The binder covers one face of a HicA family addiction module toxin from bacteria: a stretch of beta strands, an adjoining loop and the edge of a helix. Arginines and a tryptophan line the strands, so the surface mixes positive charge with nonpolar patches.

Target sequence: MHKLKPLKPEKIVGALKKLGFTLVRQSGSHAVYRHSDGRWTTVSIHKGKDVSKGVLRKILKDVGLNMEGFKKYL

The binder is an antibody Fv with a heavy chain (HC) and a light chain (LC), each numbered sequentially. Residues without a chain label belong to the target.

Starting design: VH: EVQLVESGGGLVQPGGSLRLSCAASGFTISDYEMHWVRQAPGKGLEWVASITPEEGITSYADSVKGRFTISADTSKNTAYLQMNSLRAEDTAVYYCARGGQKGVPKAGGFAYWGQGTLVTVSS VL: DIQMTQSPSSLSASVGDRVTITCRASQSISNFLAWYQQKPGKAPKLLIYSASSLQSGVPSRFSGSRSGTDFTLTISSLQPEDFATYYCQQSKREPLTFGQGTKVEIK

Nothing here is measured: the structures are modelled, and a computed assessment of the interface decides every outcome. Each trial is compared with the baseline, meaning the best design so far.

The first trial changes HC serine 50 to threonine, and predicted binding is stronger. Either side chain only grazes Arg25 from CDR-H2, and HC Ile57 loses its backbone hydrogen bond to that arginine, so the contacts don't explain the gain. HC Thr50 enters the baseline.

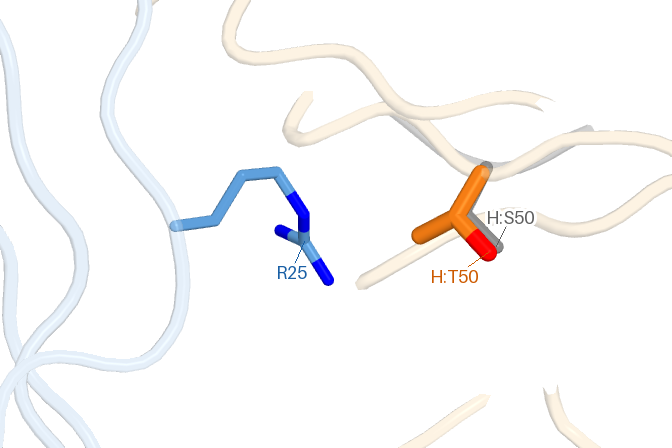
HC serine 50 to threonine near Arg25, with the old side chain gray, the new one orange and target residues blue. Only one of the repeated predictions is pictured each time, with dashes for its possible hydrogen bonds; only those that persist from model to model count as bonds in the text.

Next come HC threonine 52 to isoleucine, HC proline 105 to alanine and HC alanine 107 to arginine, which together score far below the baseline. HC Thr52 rests on Trp40, HC Pro105 lies against Asp37 and Arg39, and HC Ala107 skims the Ser36 to Gly38 loop. The variant has no reliable placement on the target. Lost proline rigidity or added bulk could be responsible, but the mutations can't be separated.

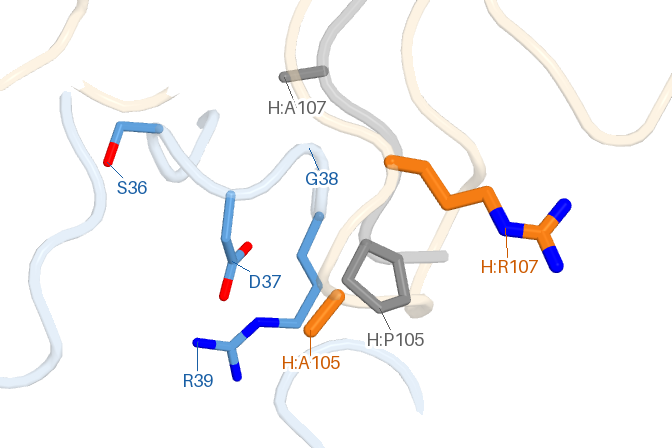
HC proline 105 to alanine and HC alanine 107 to arginine beside Ser36, Asp37, Gly38 and Arg39.

Changing HC threonine 58 to glutamate is predicted to impair binding. Both residues sit at the fringe of Arg25 and Ser27. An acid near an arginine sounds attractive, but no salt bridge forms, and the contacts offer no clear reason for the drop.

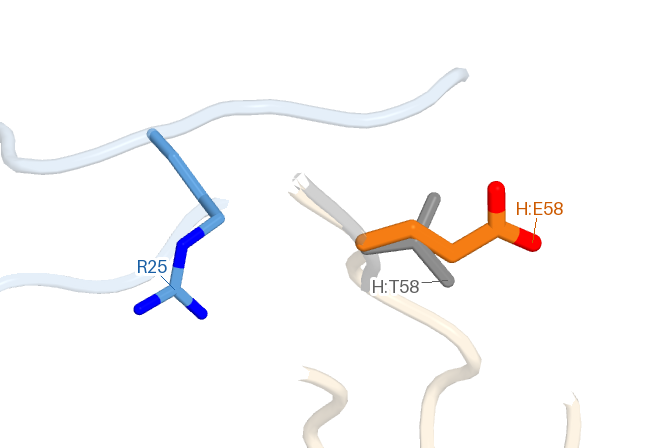
HC threonine 58 to glutamate near Arg25.

With HC glutamate 33 to valine, predicted affinity is much lower. This CDR-H1 glutamate forms a salt bridge with Arg25 and leans on Trp40. Valine is short and uncharged, so losing the ion pair probably explains why the complex can no longer be modelled with confidence.

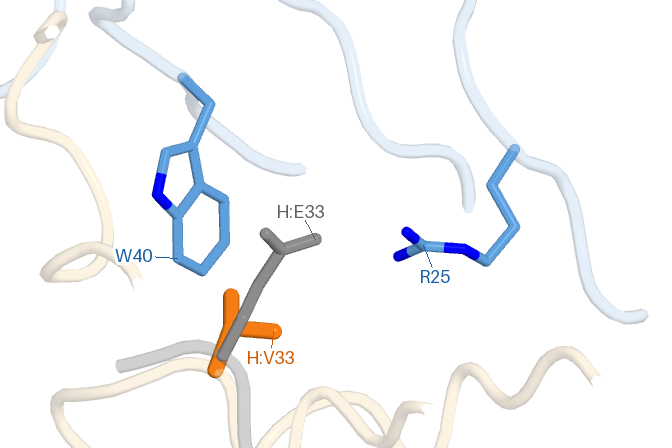
HC glutamate 33 to valine, laid onto the earlier pose, with Arg25 and Trp40.

The following trial combines HC threonine 58 to leucine, LC glutamine 55 to alanine and LC glutamate 94 to aspartate, and is predicted to improve binding. HC Leu58 stays peripheral, and LC position 55 has no steady contact either way. In CDR-L3, LC Asp94 keeps the glutamate's salt bridge to Arg25, adds one to Arg34 and bonds backbone to backbone with Val24. HC Ile57 also regains its bond to Arg25, though HC Glu55 loses one to Thr42. The shorter acid may fit better between the arginines, but it is not tested alone. All three mutations carry forward.

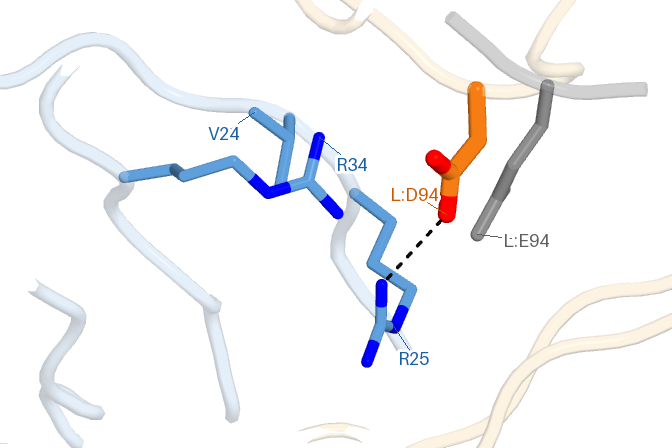
LC glutamate 94 to aspartate with Val24, Arg25 and Arg34.

HC threonine 50 to tryptophan gives weaker predicted binding. The threonine now lies against Arg25, and the indole reaches Val32 as well. However, the HC Glu33 salt bridge to Arg25 disappears, as does the LC Asp94 bond to Val24, and the backbone bond to Arg25 shifts from HC Ile57 to HC Leu58. The ring seems to crowd the network around the arginine.

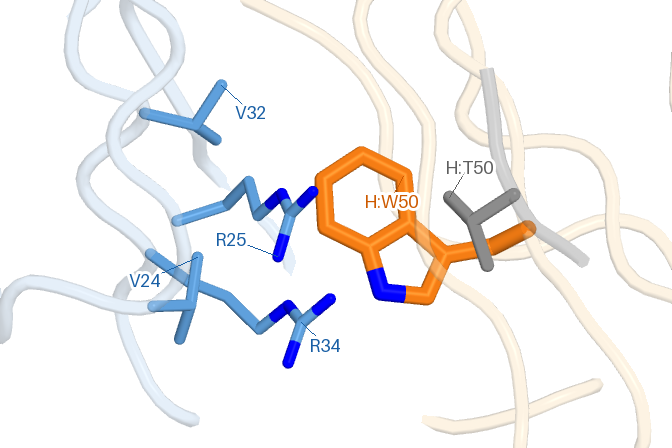
HC threonine 50 to tryptophan among Val24, Arg25, Val32 and Arg34.

Reverting HC threonine 50 to serine leaves predicted binding about the same. Contact with Arg25 becomes lighter, and LC Arg93 loses a hydrogen bond to the Leu23 backbone. Either small hydroxyl residue appears adequate in this background, and the baseline keeps threonine.

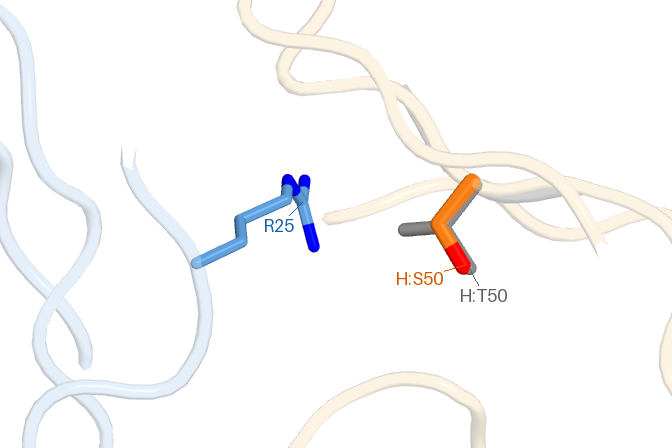
HC threonine 50 to serine near Arg25.

Taken together, HC tyrosine 32 to tryptophan, HC isoleucine 57 to tryptophan and LC asparagine 31 to tyrosine are predicted to be very harmful. HC Tyr32 and LC Asn31 only brush Trp40 and Ser36, respectively, whereas HC Ile57 nestles among Arg25, His30, Val32 and Thr42. No dependable pose emerges. Overfilling that niche is plausible, though all three side chains grow.

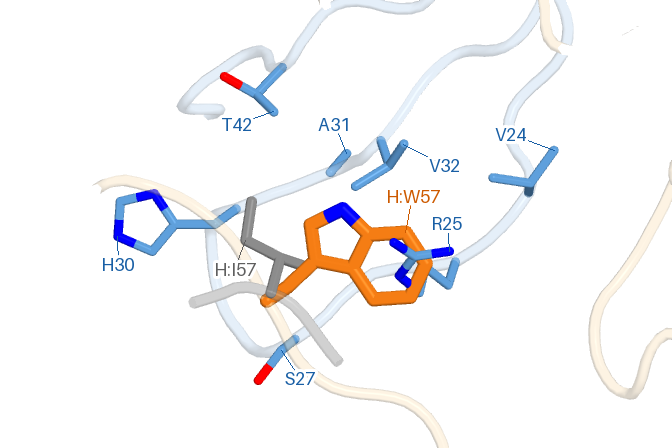
HC isoleucine 57 to tryptophan, laid onto the earlier pose, with Val24, Arg25, Ser27, His30, Ala31, Val32 and Thr42.

HC lysine 102 to tryptophan scores far below the baseline. This CDR-H3 lysine lies against Trp40 and Asp62, where a flexible chain with a positive tip suits an aromatic ring and an acid. A rigid, neutral indole presumably fits poorly, and the binder's position becomes uncertain.

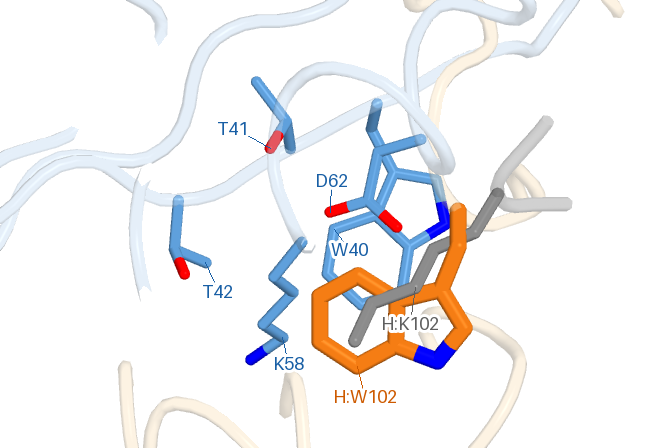
HC lysine 102 to tryptophan, laid onto the earlier pose, with Trp40, Thr41, Thr42, Lys58 and Asp62.

After HC glycine 100 to serine, predicted binding is much weaker. The residue keeps its backbone hydrogen bond to Trp40, but its neighbours rearrange: HC Gln101 lets go of Gly38, and HC Gly103 trades Asp62 for Trp40. HC Ile57 loses its Arg25 bond too. CDR-H3 may need the backbone freedom or the tight fit that glycine allows.

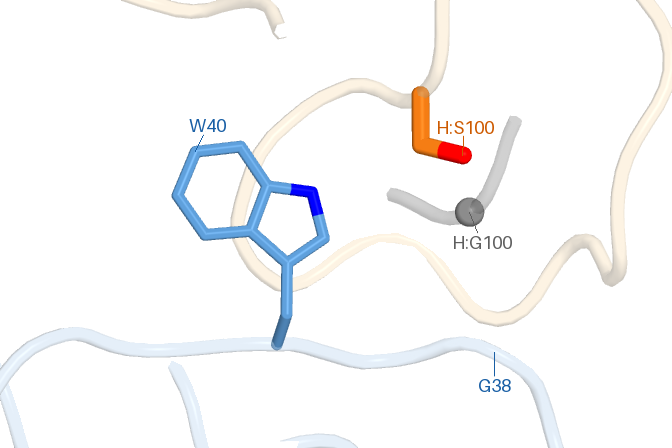
HC glycine 100 to serine beside Gly38 and Trp40.

For HC threonine 52 to leucine, HC glutamate 55 to methionine and LC serine 50 to glycine, predicted affinity falls sharply. HC Leu52 adds Val32 to its Trp40 contact, but HC Met55 gives up the glutamate's packing on Trp40 and Thr42, and LC Gly50 has no hydroxyl to bond with Ser36. Backbone bonds to Arg25 and Gly38 also go, despite a new salt bridge from HC Lys102 to Asp62. The losses apparently outweigh the gains, with no single mutation shown to be the cause.

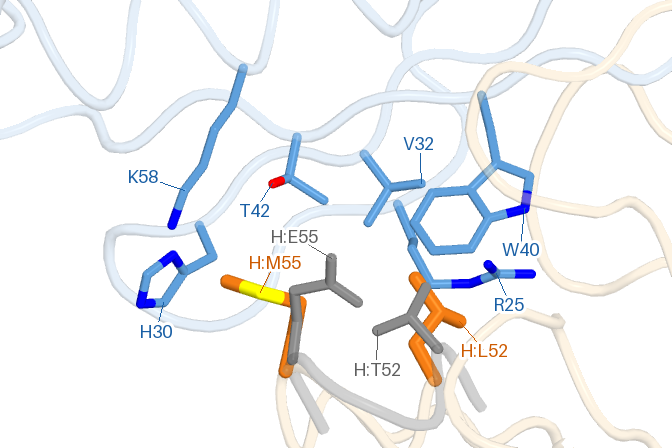
HC threonine 52 to leucine and HC glutamate 55 to methionine with Arg25, His30, Val32, Trp40, Thr42 and Lys58.

LC aspartate 94 to tryptophan is predicted to impair binding severely. The aspartate pairs with Arg25 and Arg34 and bonds to the Val24 backbone, while the variant finds no convincing pose. Both acids tried here engage Arg25, which suggests the site wants negative charge and has little use for bulk.

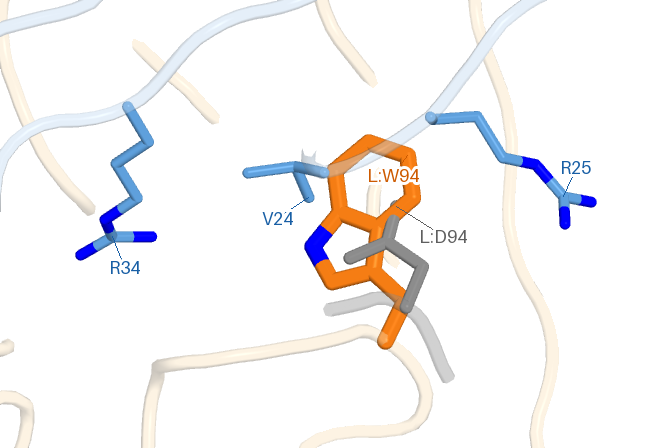
LC aspartate 94 to tryptophan with Val24, Arg25 and Arg34.

Mutating LC phenylalanine 32 to leucine makes predicted binding far weaker. The CDR-L1 ring spreads across Thr22, Arg34, His35 and Ser36, whereas leucine covers only Arg34 and Ser36. HC contacts reshuffle as well, including lost backbone bonds to Arg25 and Gly38. A broad, flat side chain probably helps seat the whole Fv.

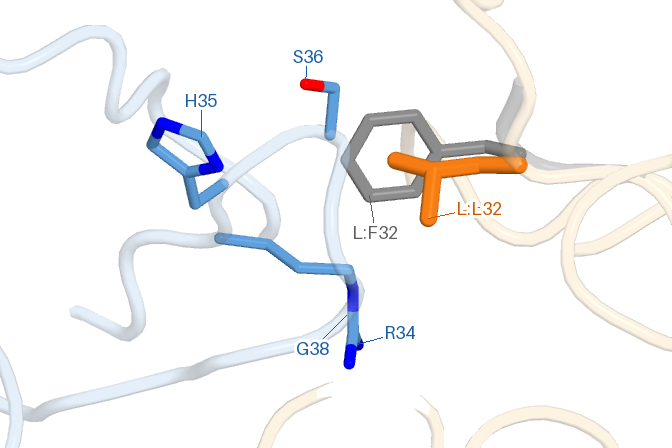
LC phenylalanine 32 to leucine, with the old binder laid onto the new pose, beside Arg34, His35, Ser36 and Gly38.

A trial of HC glutamate 33 to tryptophan, HC lysine 102 to asparagine and HC valine 104 to tryptophan scores far below the baseline. HC Glu33 by now bridges both Arg25 and Arg34, HC Lys102 contacts Trp40 and Asp62, and HC Val104 just skirts Asp37 and Arg39. The variant can't be placed reliably. This fits the earlier losses at HC 33 and 102 but says little about HC 104.

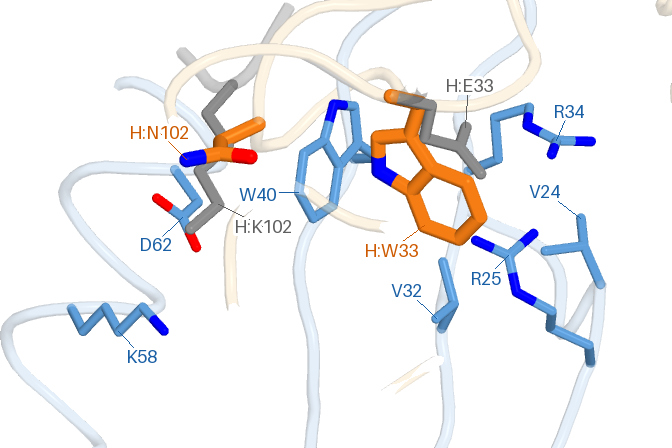
HC glutamate 33 to tryptophan and HC lysine 102 to asparagine, laid onto the earlier pose, with Val24, Arg25, Val32, Arg34, Trp40, Lys58 and Asp62.

HC leucine 58 to phenylalanine is predicted to be harmless, with no real gain. Both side chains hardly reach Arg25, so the ring seems to have little to work with. Leucine stays.

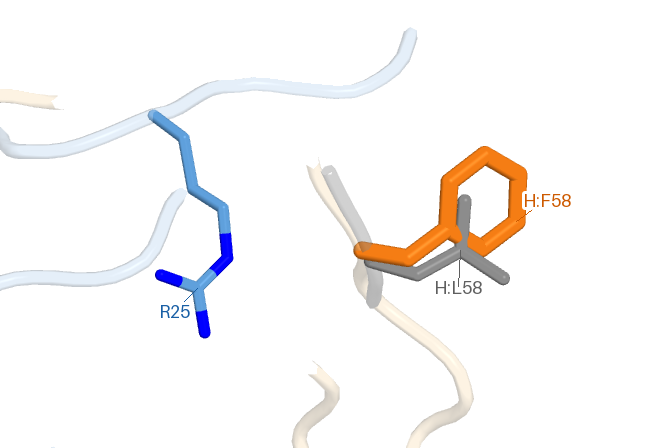
HC leucine 58 to phenylalanine near Arg25.

Combining HC glutamate 33 to aspartate, HC alanine 107 to glycine and LC asparagine 31 to serine gives much lower predicted affinity, and the pose is unresolved. Aspartate keeps the charge but may be too short to reach Arg25 and Arg34. Glycine could also loosen the backbone where HC Ala107 bonds to Asp37, while LC Asn31 has only a glancing contact with Ser36 to lose. Their separate effects are unknown.

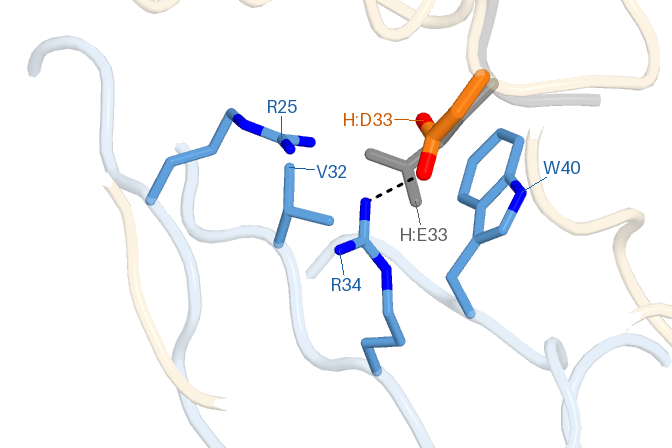
HC glutamate 33 to aspartate with Arg25, Val32, Arg34 and Trp40.

With HC threonine 50 to serine, HC glutamine 101 to arginine and LC serine 91 to tyrosine, predicted binding is stronger. HC Ser50 eases away from Arg25, and HC Arg101 keeps the backbone bond to Gly38. LC Tyr91 retains its backbone bond to Arg34 while gaining packing on Ser36 and a hydrogen bond to its backbone. LC Ser50 also bonds to that backbone, though LC Asp94 loses its Arg34 salt bridge. The HC 50 reversion alone made little difference, and the contacts point toward the tyrosine, but the arginine may contribute. All three are kept.

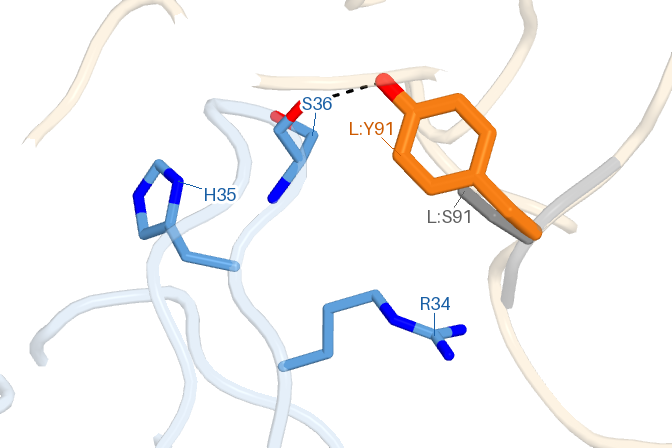
LC serine 91 to tyrosine with Arg34, His35 and Ser36.

That variant is the best overall, with a confidently modelled interface and far stronger predicted binding than the start. It differs from the start by HC Leu58, HC Arg101, LC Ala55, LC Tyr91 and LC Asp94.

Final design: VH: EVQLVESGGGLVQPGGSLRLSCAASGFTISDYEMHWVRQAPGKGLEWVASITPEEGILSYADSVKGRFTISADTSKNTAYLQMNSLRAEDTAVYYCARGGRKGVPKAGGFAYWGQGTLVTVSS VL: DIQMTQSPSSLSASVGDRVTITCRASQSISNFLAWYQQKPGKAPKLLIYSASSLASGVPSRFSGSRSGTDFTLTISSLQPEDFATYYCQQYKRDPLTFGQGTKVEIK

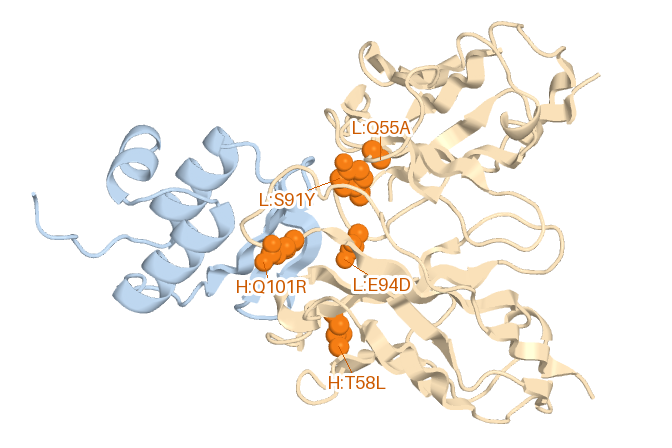
The final complex, with the target pale blue, the binder pale orange and side chains that differ from the start as orange spheres.

For this target, the predictions favor acids facing the arginines: glutamate at HC 33 for Arg25 and Arg34, and an acid at LC 94, aspartate in the best design, for Arg25. They favor a small residue at HC 50, glycine at HC 100 and lysine at HC 102, with the CDR-H3 backbone bonding to Asp37, Gly38, Trp40 and Asp62. Around Arg34 to Ser36 they favor aromatics, clearly at LC 32 and more tentatively at LC 91. HC Thr52, HC Glu55, HC Ile57, HC Pro105 and LC Ser50 also carry the modelled interface, though they were only changed in combinations. The predictions argue against removing either arginine-facing acid, putting glutamate at HC 58, or forcing tryptophan into these close-fitting sites.